The target is a bacterial CENP-V/GFA domain-containing protein.

Target sequence: MADTLKGACLCGGVNYEVADPEAMGYCHCTRCQRWTGSHLAGVVVAEENFTVTDGGDLIETYESEFAPRNFCRNCGSSIYDDLGGKYFVAAGLMKDLDMTPSFHLQVAYKAPWEEIGDSAPQFDENPPG

Starting minibinder sequence: SRDYKYGLSQEEWEELARALMKGDREAAREILKKVSPKHKKKVKAVMFMYMIGKGDEALEILEELLD

Every structure and outcome here is a computed prediction, not a laboratory measurement.

## Mutant 1: K5P

Binder K5, in a loop near the N-terminus, hydrogen-bonds to the backbone of target S119. What happens when a rigid proline takes its place?

Result: Predicted binding is about unchanged, so the starting sequence remains the working design. P5 rests against target P121 instead, while binder Y4 loses target T100 and A120. The gain and losses may cancel.

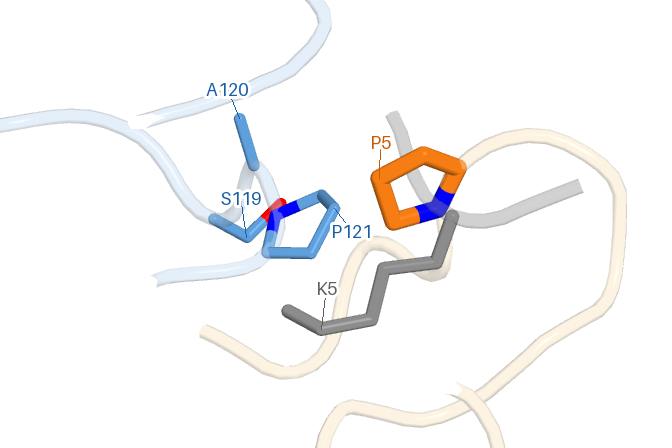
K5P, with the old side chain gray, the new one orange, and target S119, A120 and P121 blue. Dashes in these pictures mark polar contacts in a single prediction; only those that persist from model to model count as bonds in the text.

## Mutant 2: I52K

In binder helix 3, I52 lies against target L83. How does a lysine fare beside this leucine?

Result: I52K is predicted to boost binding and joins the working design. K52 still meets L83, binder F48 now reaches it too, and binder Q10 gains target P121, though binder Y4 loses target T100. Lysine's carbon chain probably preserves the nonpolar contact while its charge reaches water.

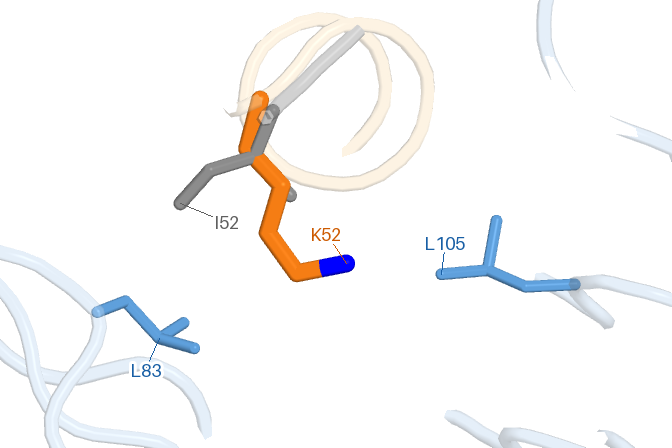
I52K beside target L83 and L105.

## Mutant 3: M49E

Binder M49, in helix 3, nestles among target V44, L83, F88, F103 and L105. What does glutamate do here?

Result: This mutant is far less likely to bind, by the model, and cannot be placed reliably on the target. Burying a charge among hydrophobic side chains is the likely cost. M49 stays.

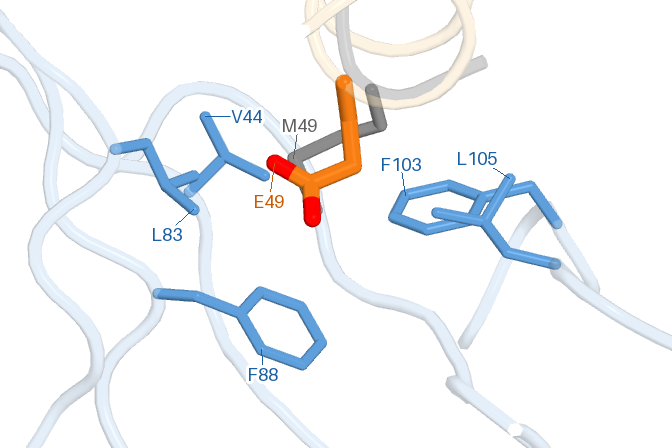
M49E among target V44, L83, F88, F103 and L105.

## Mutant 4: Y50H

Next along helix 3, binder Y50 touches target F123, N126 and P127. Does histidine's smaller ring make a difference?

Result: The mutant is expected to bind about as well, and Y50 is retained. H50 loses N126 but keeps F123 and P127, suggesting that a smaller ring covers what matters.

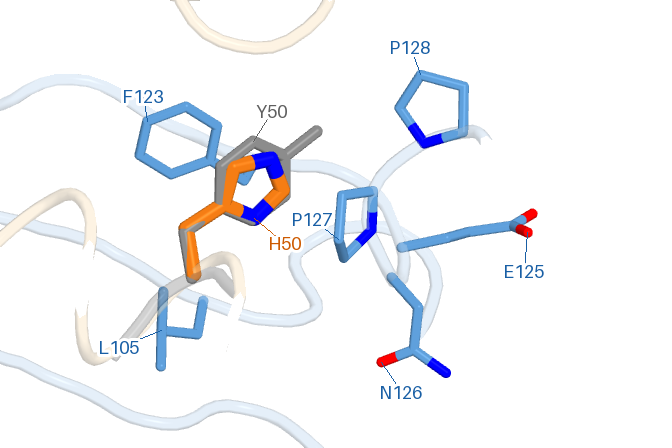
Y50H near target F123, N126 and P127.

## Mutant 5: K54Q

Binder K54, in the loop after helix 3, only grazes target N126. What follows from swapping it for neutral glutamine?

Result: The model finds binding about as likely as before, so K54 stays. Q54 settles against target N126 and P127, but these contacts seem to add little.

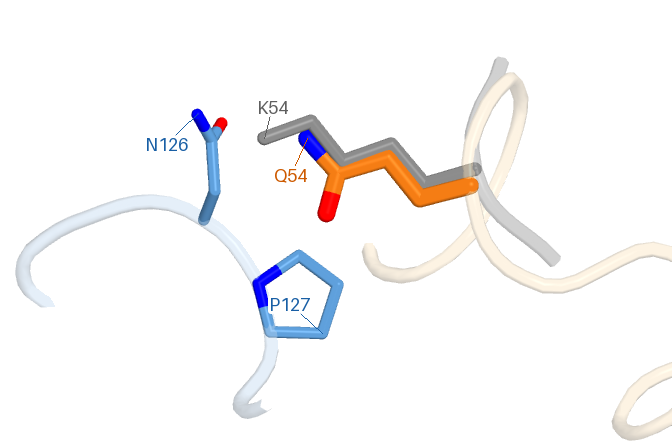
K54Q with target N126 and P127.

## Mutant 6: A45N

The binder's small A45, in helix 3, sits against target E22. How does the larger, polar asparagine compare?

Result: A45N is predicted to diminish binding and is set aside. N45 adds a hydrogen bond to the E22 backbone, and some packing appears elsewhere. However, binder Y6 loses its hydrogen bond to target S102, and binder K41 its salt bridge to target D20. The extra bulk may nudge the binder out of position.

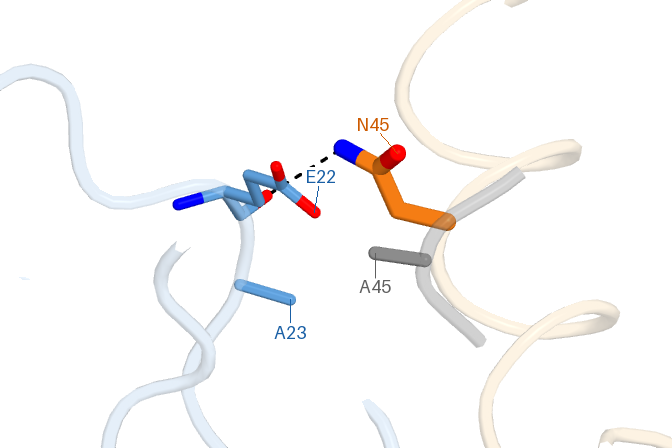
A45N beside target E22 and A23.

## Mutant 7: Y50R

Back at binder Y50, the ring lies against target F123, N126 and P127. What if it becomes a long, charged arginine?

Result: The mutant is expected to be a weaker binder, so tyrosine remains. R50 keeps F123 and P127, but binder Q10 loses packing with target P121 and Q122, and binder K42 with target A23. Since histidine is tolerated, this site may prefer a largely neutral aromatic ring.

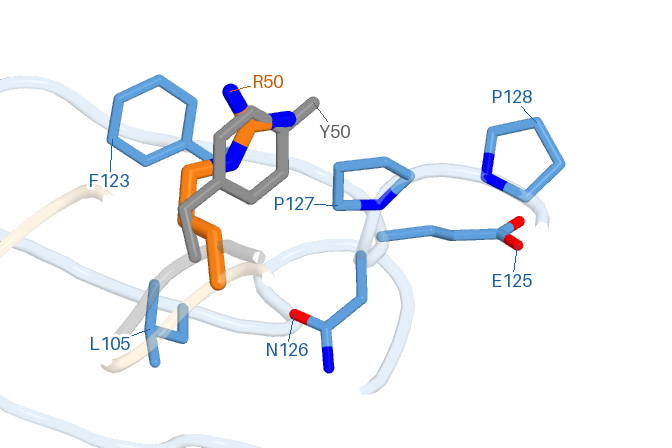
Y50R near target F123, N126 and P127.

## Mutant 8: Y6F and R18V

Binder Y6, in the N-terminal loop, touches and hydrogen-bonds to target S102, while binder R18, in helix 1, leans on target P128. What comes of making them phenylalanine and valine?

Result: The pair is less likely to bind, by the model, and neither mutation is kept. F6 still touches S102 but has no hydroxyl for the hydrogen bond, and the short V18 only brushes target P127 and P128. Either loss could be responsible.

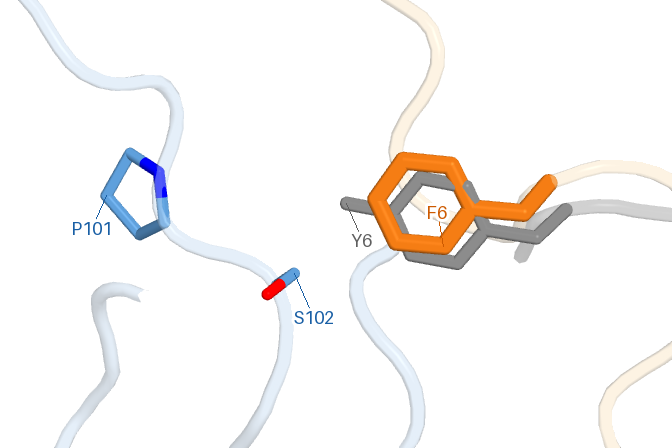
Y6F with target P101 and S102.

## Mutant 9: Q10Y

In helix 1, binder Q10 contacts target P121 and Q122 and hydrogen-bonds to the Q122 backbone. How does tyrosine serve in this role?

Result: A weaker binder is expected, and Q10 stays. Y10 keeps the hydrogen bond but trades P121 for target F123, and binder K42 loses target A23. The slimmer glutamine may fit this target loop more closely.

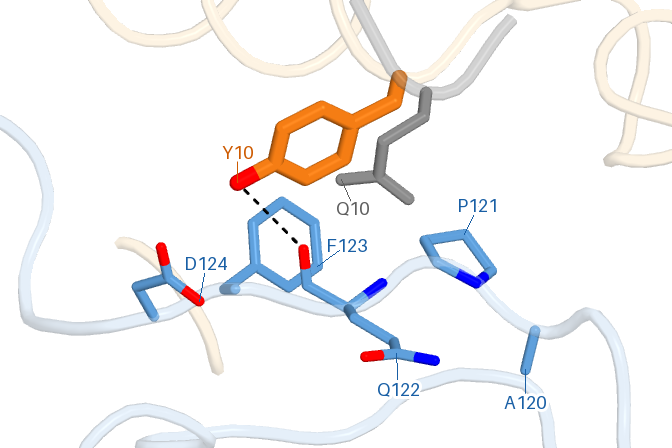
Q10Y alongside target P121, Q122 and F123.

## Mutant 10: K54M

Binder K54 still makes only glancing contact with target N126. Does a hydrophobic methionine in this loop change anything?

Result: Predicted binding holds about steady, and the working design keeps K54. M54 meets target N126 and P127, and binder M21 gains target P128. As with glutamine, more contact here brings no clear benefit.

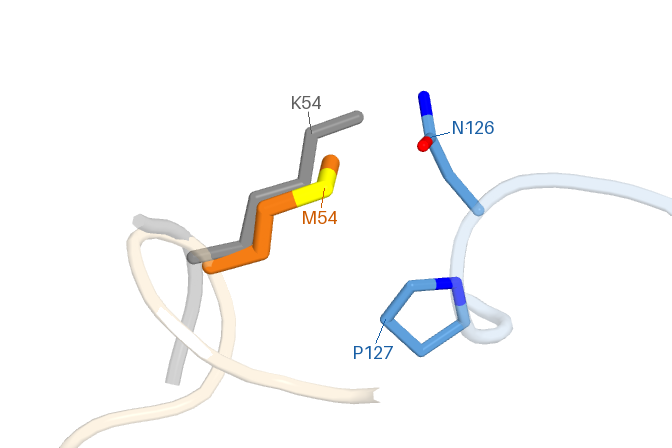
K54M with target N126 and P127.

## Mutant 11: A45K

Binder A45 faces the acidic target E22 from helix 3. What does a positively charged lysine do there?

Result: A45K is predicted to diminish binding sharply and is dropped. No dependable bound arrangement emerges. Together with A45N, this suggests that the spot has little room, whatever the appeal of opposite charges.

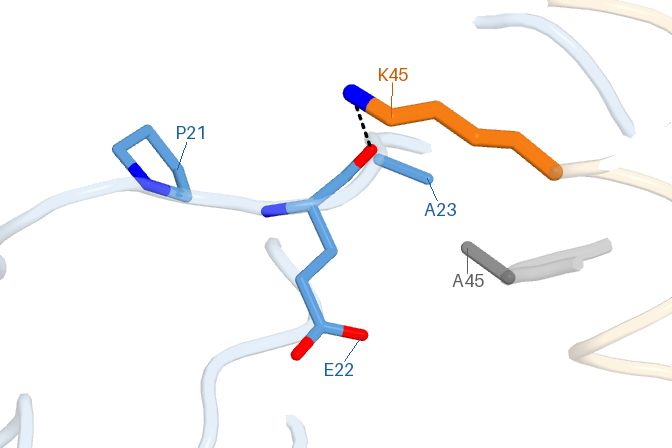
A45K near target P21, E22 and A23.

## Mutant 12: V46R and F48Y

In helix 3, binder V46 sits against target S102, F103 and F123, and binder F48 against target L83 and K86. How do arginine at 46 and tyrosine at 48 fare together?

Result: The mutant is expected to be a much weaker binder, and both mutations are discarded. Its position on the target is uncertain. Forcing a large, charged arginine between phenylalanines is the more plausible cause, but neither mutation is tested alone.

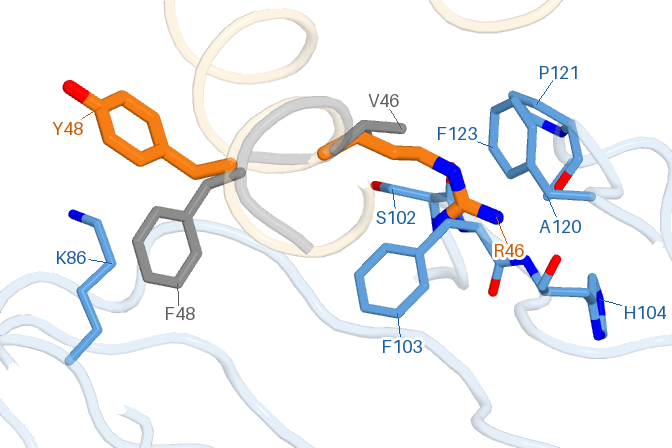
V46R and F48Y laid onto the earlier design's pose, with target K86, S102, F103 and F123.

## Mutant 13: Y4L and K52L

Binder Y4, in the N-terminal loop, lies along target D118, S119 and A120, and binder K52, in helix 3, touches target L83. What if both become leucine?

Result: Binding is about equally likely, by the model, so Y4 and K52 remain. L4 has no stable contact with the target, while L52 keeps L83 and adds target F66. A loss at one site may offset a gain at the other, or both may matter little.

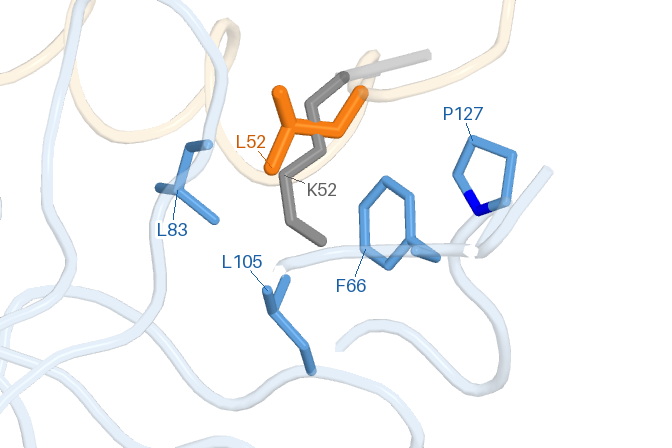
K52L near target F66, L83 and L105.

## Mutant 14: F48W

Binder F48 rests on target L83 and K86 from helix 3. What is the effect of tryptophan's larger ring system?

Result: F48W is predicted to boost binding and enters the working design. W48 touches the same residues, and binder K54 gains a hydrogen bond to the backbone of target E125. The broader ring probably covers more of L83 and of K86's carbon chain.

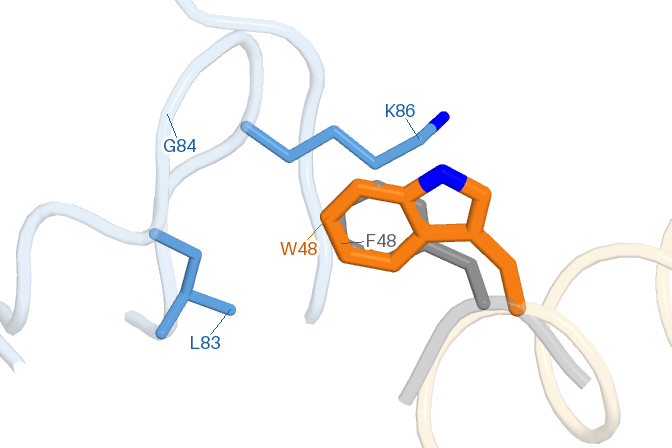
F48W against target L83, G84 and K86.

## Mutant 15: K42E and G53S

Binder K42, in helix 3, touches target A23, while binder G53, in the following loop, has no lasting target contact. What happens with glutamate at 42 and serine at 53?

Result: A stronger binder is expected, and the working design takes both mutations. E42 only skims target E22 and S102, as S53 does target N126. Farther away, binder D3 meets target P121 and binder Y4 gains hydrogen bonds to the backbones of target P101 and S119, while binder K5 and K54 lose theirs to target P101 and E125. The benefit may come from this resettling of the N-terminal loop, but neither mutation can be credited alone.

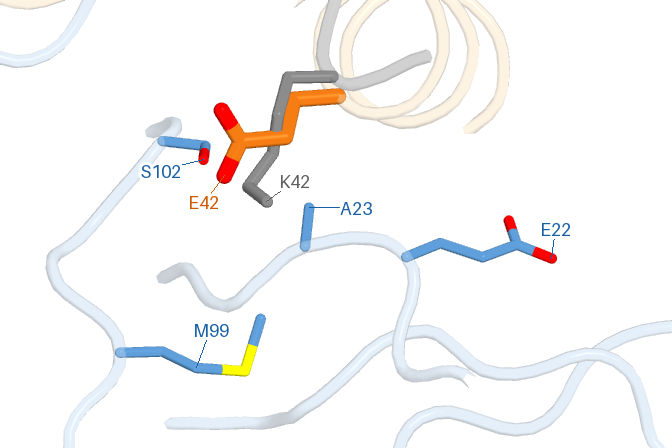
K42E near target E22, A23 and S102.

## Mutant 16: E42G

Binder E42 has only faint contact with target E22 and S102. What happens when glycine removes this helix 3 side chain?

Result: The mutant is much less likely to bind, by the model, so E42 stays. G42 still grazes E22, but the recent contacts of binder D3 and Y4 vanish, and binder K5 returns to target P101 and P121. Direct contacts at 42 hardly explain so large an effect. Flexible glycine may destabilize the helix.

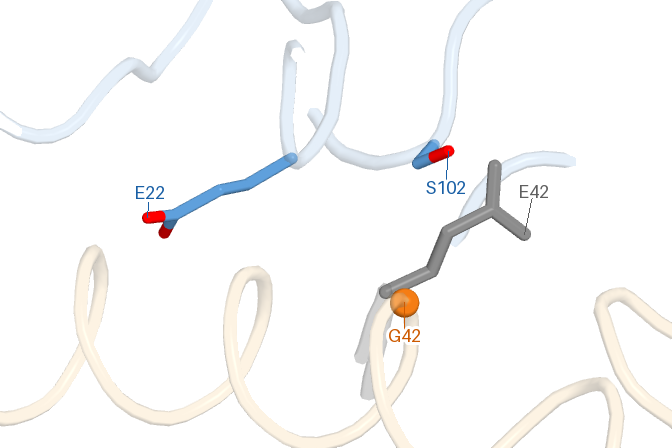
E42G with target E22 and S102.

## What this target wants

The best design overall carries K42E, F48W, I52K and G53S. It is expected to be a far stronger binder than the starting design, and its interface is predicted with confidence.

Final sequence: SRDYKYGLSQEEWEELARALMKGDREAAREILKKVSPKHKKEVKAVMWMYMKSKGDEALEILEELLD

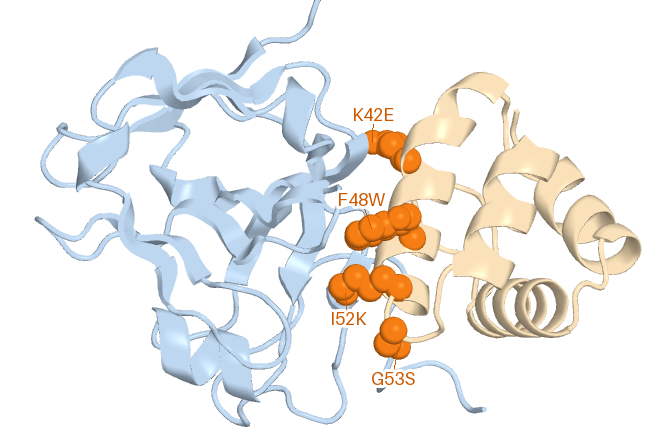
The final complex, with the target pale blue, the binder pale orange and the side chains that differ from the start as orange spheres.

The predictions favor a hydrophobic core on binder helix 3. Binder M49 sits among target V44, L83, F88, F103 and L105, and the compact binder V46 meets target F103 and F123. Around them, the model prefers a broad aromatic at 48 over target L83 and K86, a ring at 50 against target F123 and P127, and a small alanine at 45. Lysine is favored over isoleucine at 52, though leucine may also serve, and E42 and S53 are favored as a pair.

Polar contacts flank this core. Binder K41 pairs with target D20, binder Y6 hydrogen-bonds to target S102, and binder Y4 and Q10 bond to the target's backbone. Binder positions 5 and 54 appear tolerant of the substitutions tried.

The predictions argue against glutamate at 49, bulk at 45, arginine at 50 and probably at 46, tyrosine at 10, glycine at 42, and Y6F combined with R18V.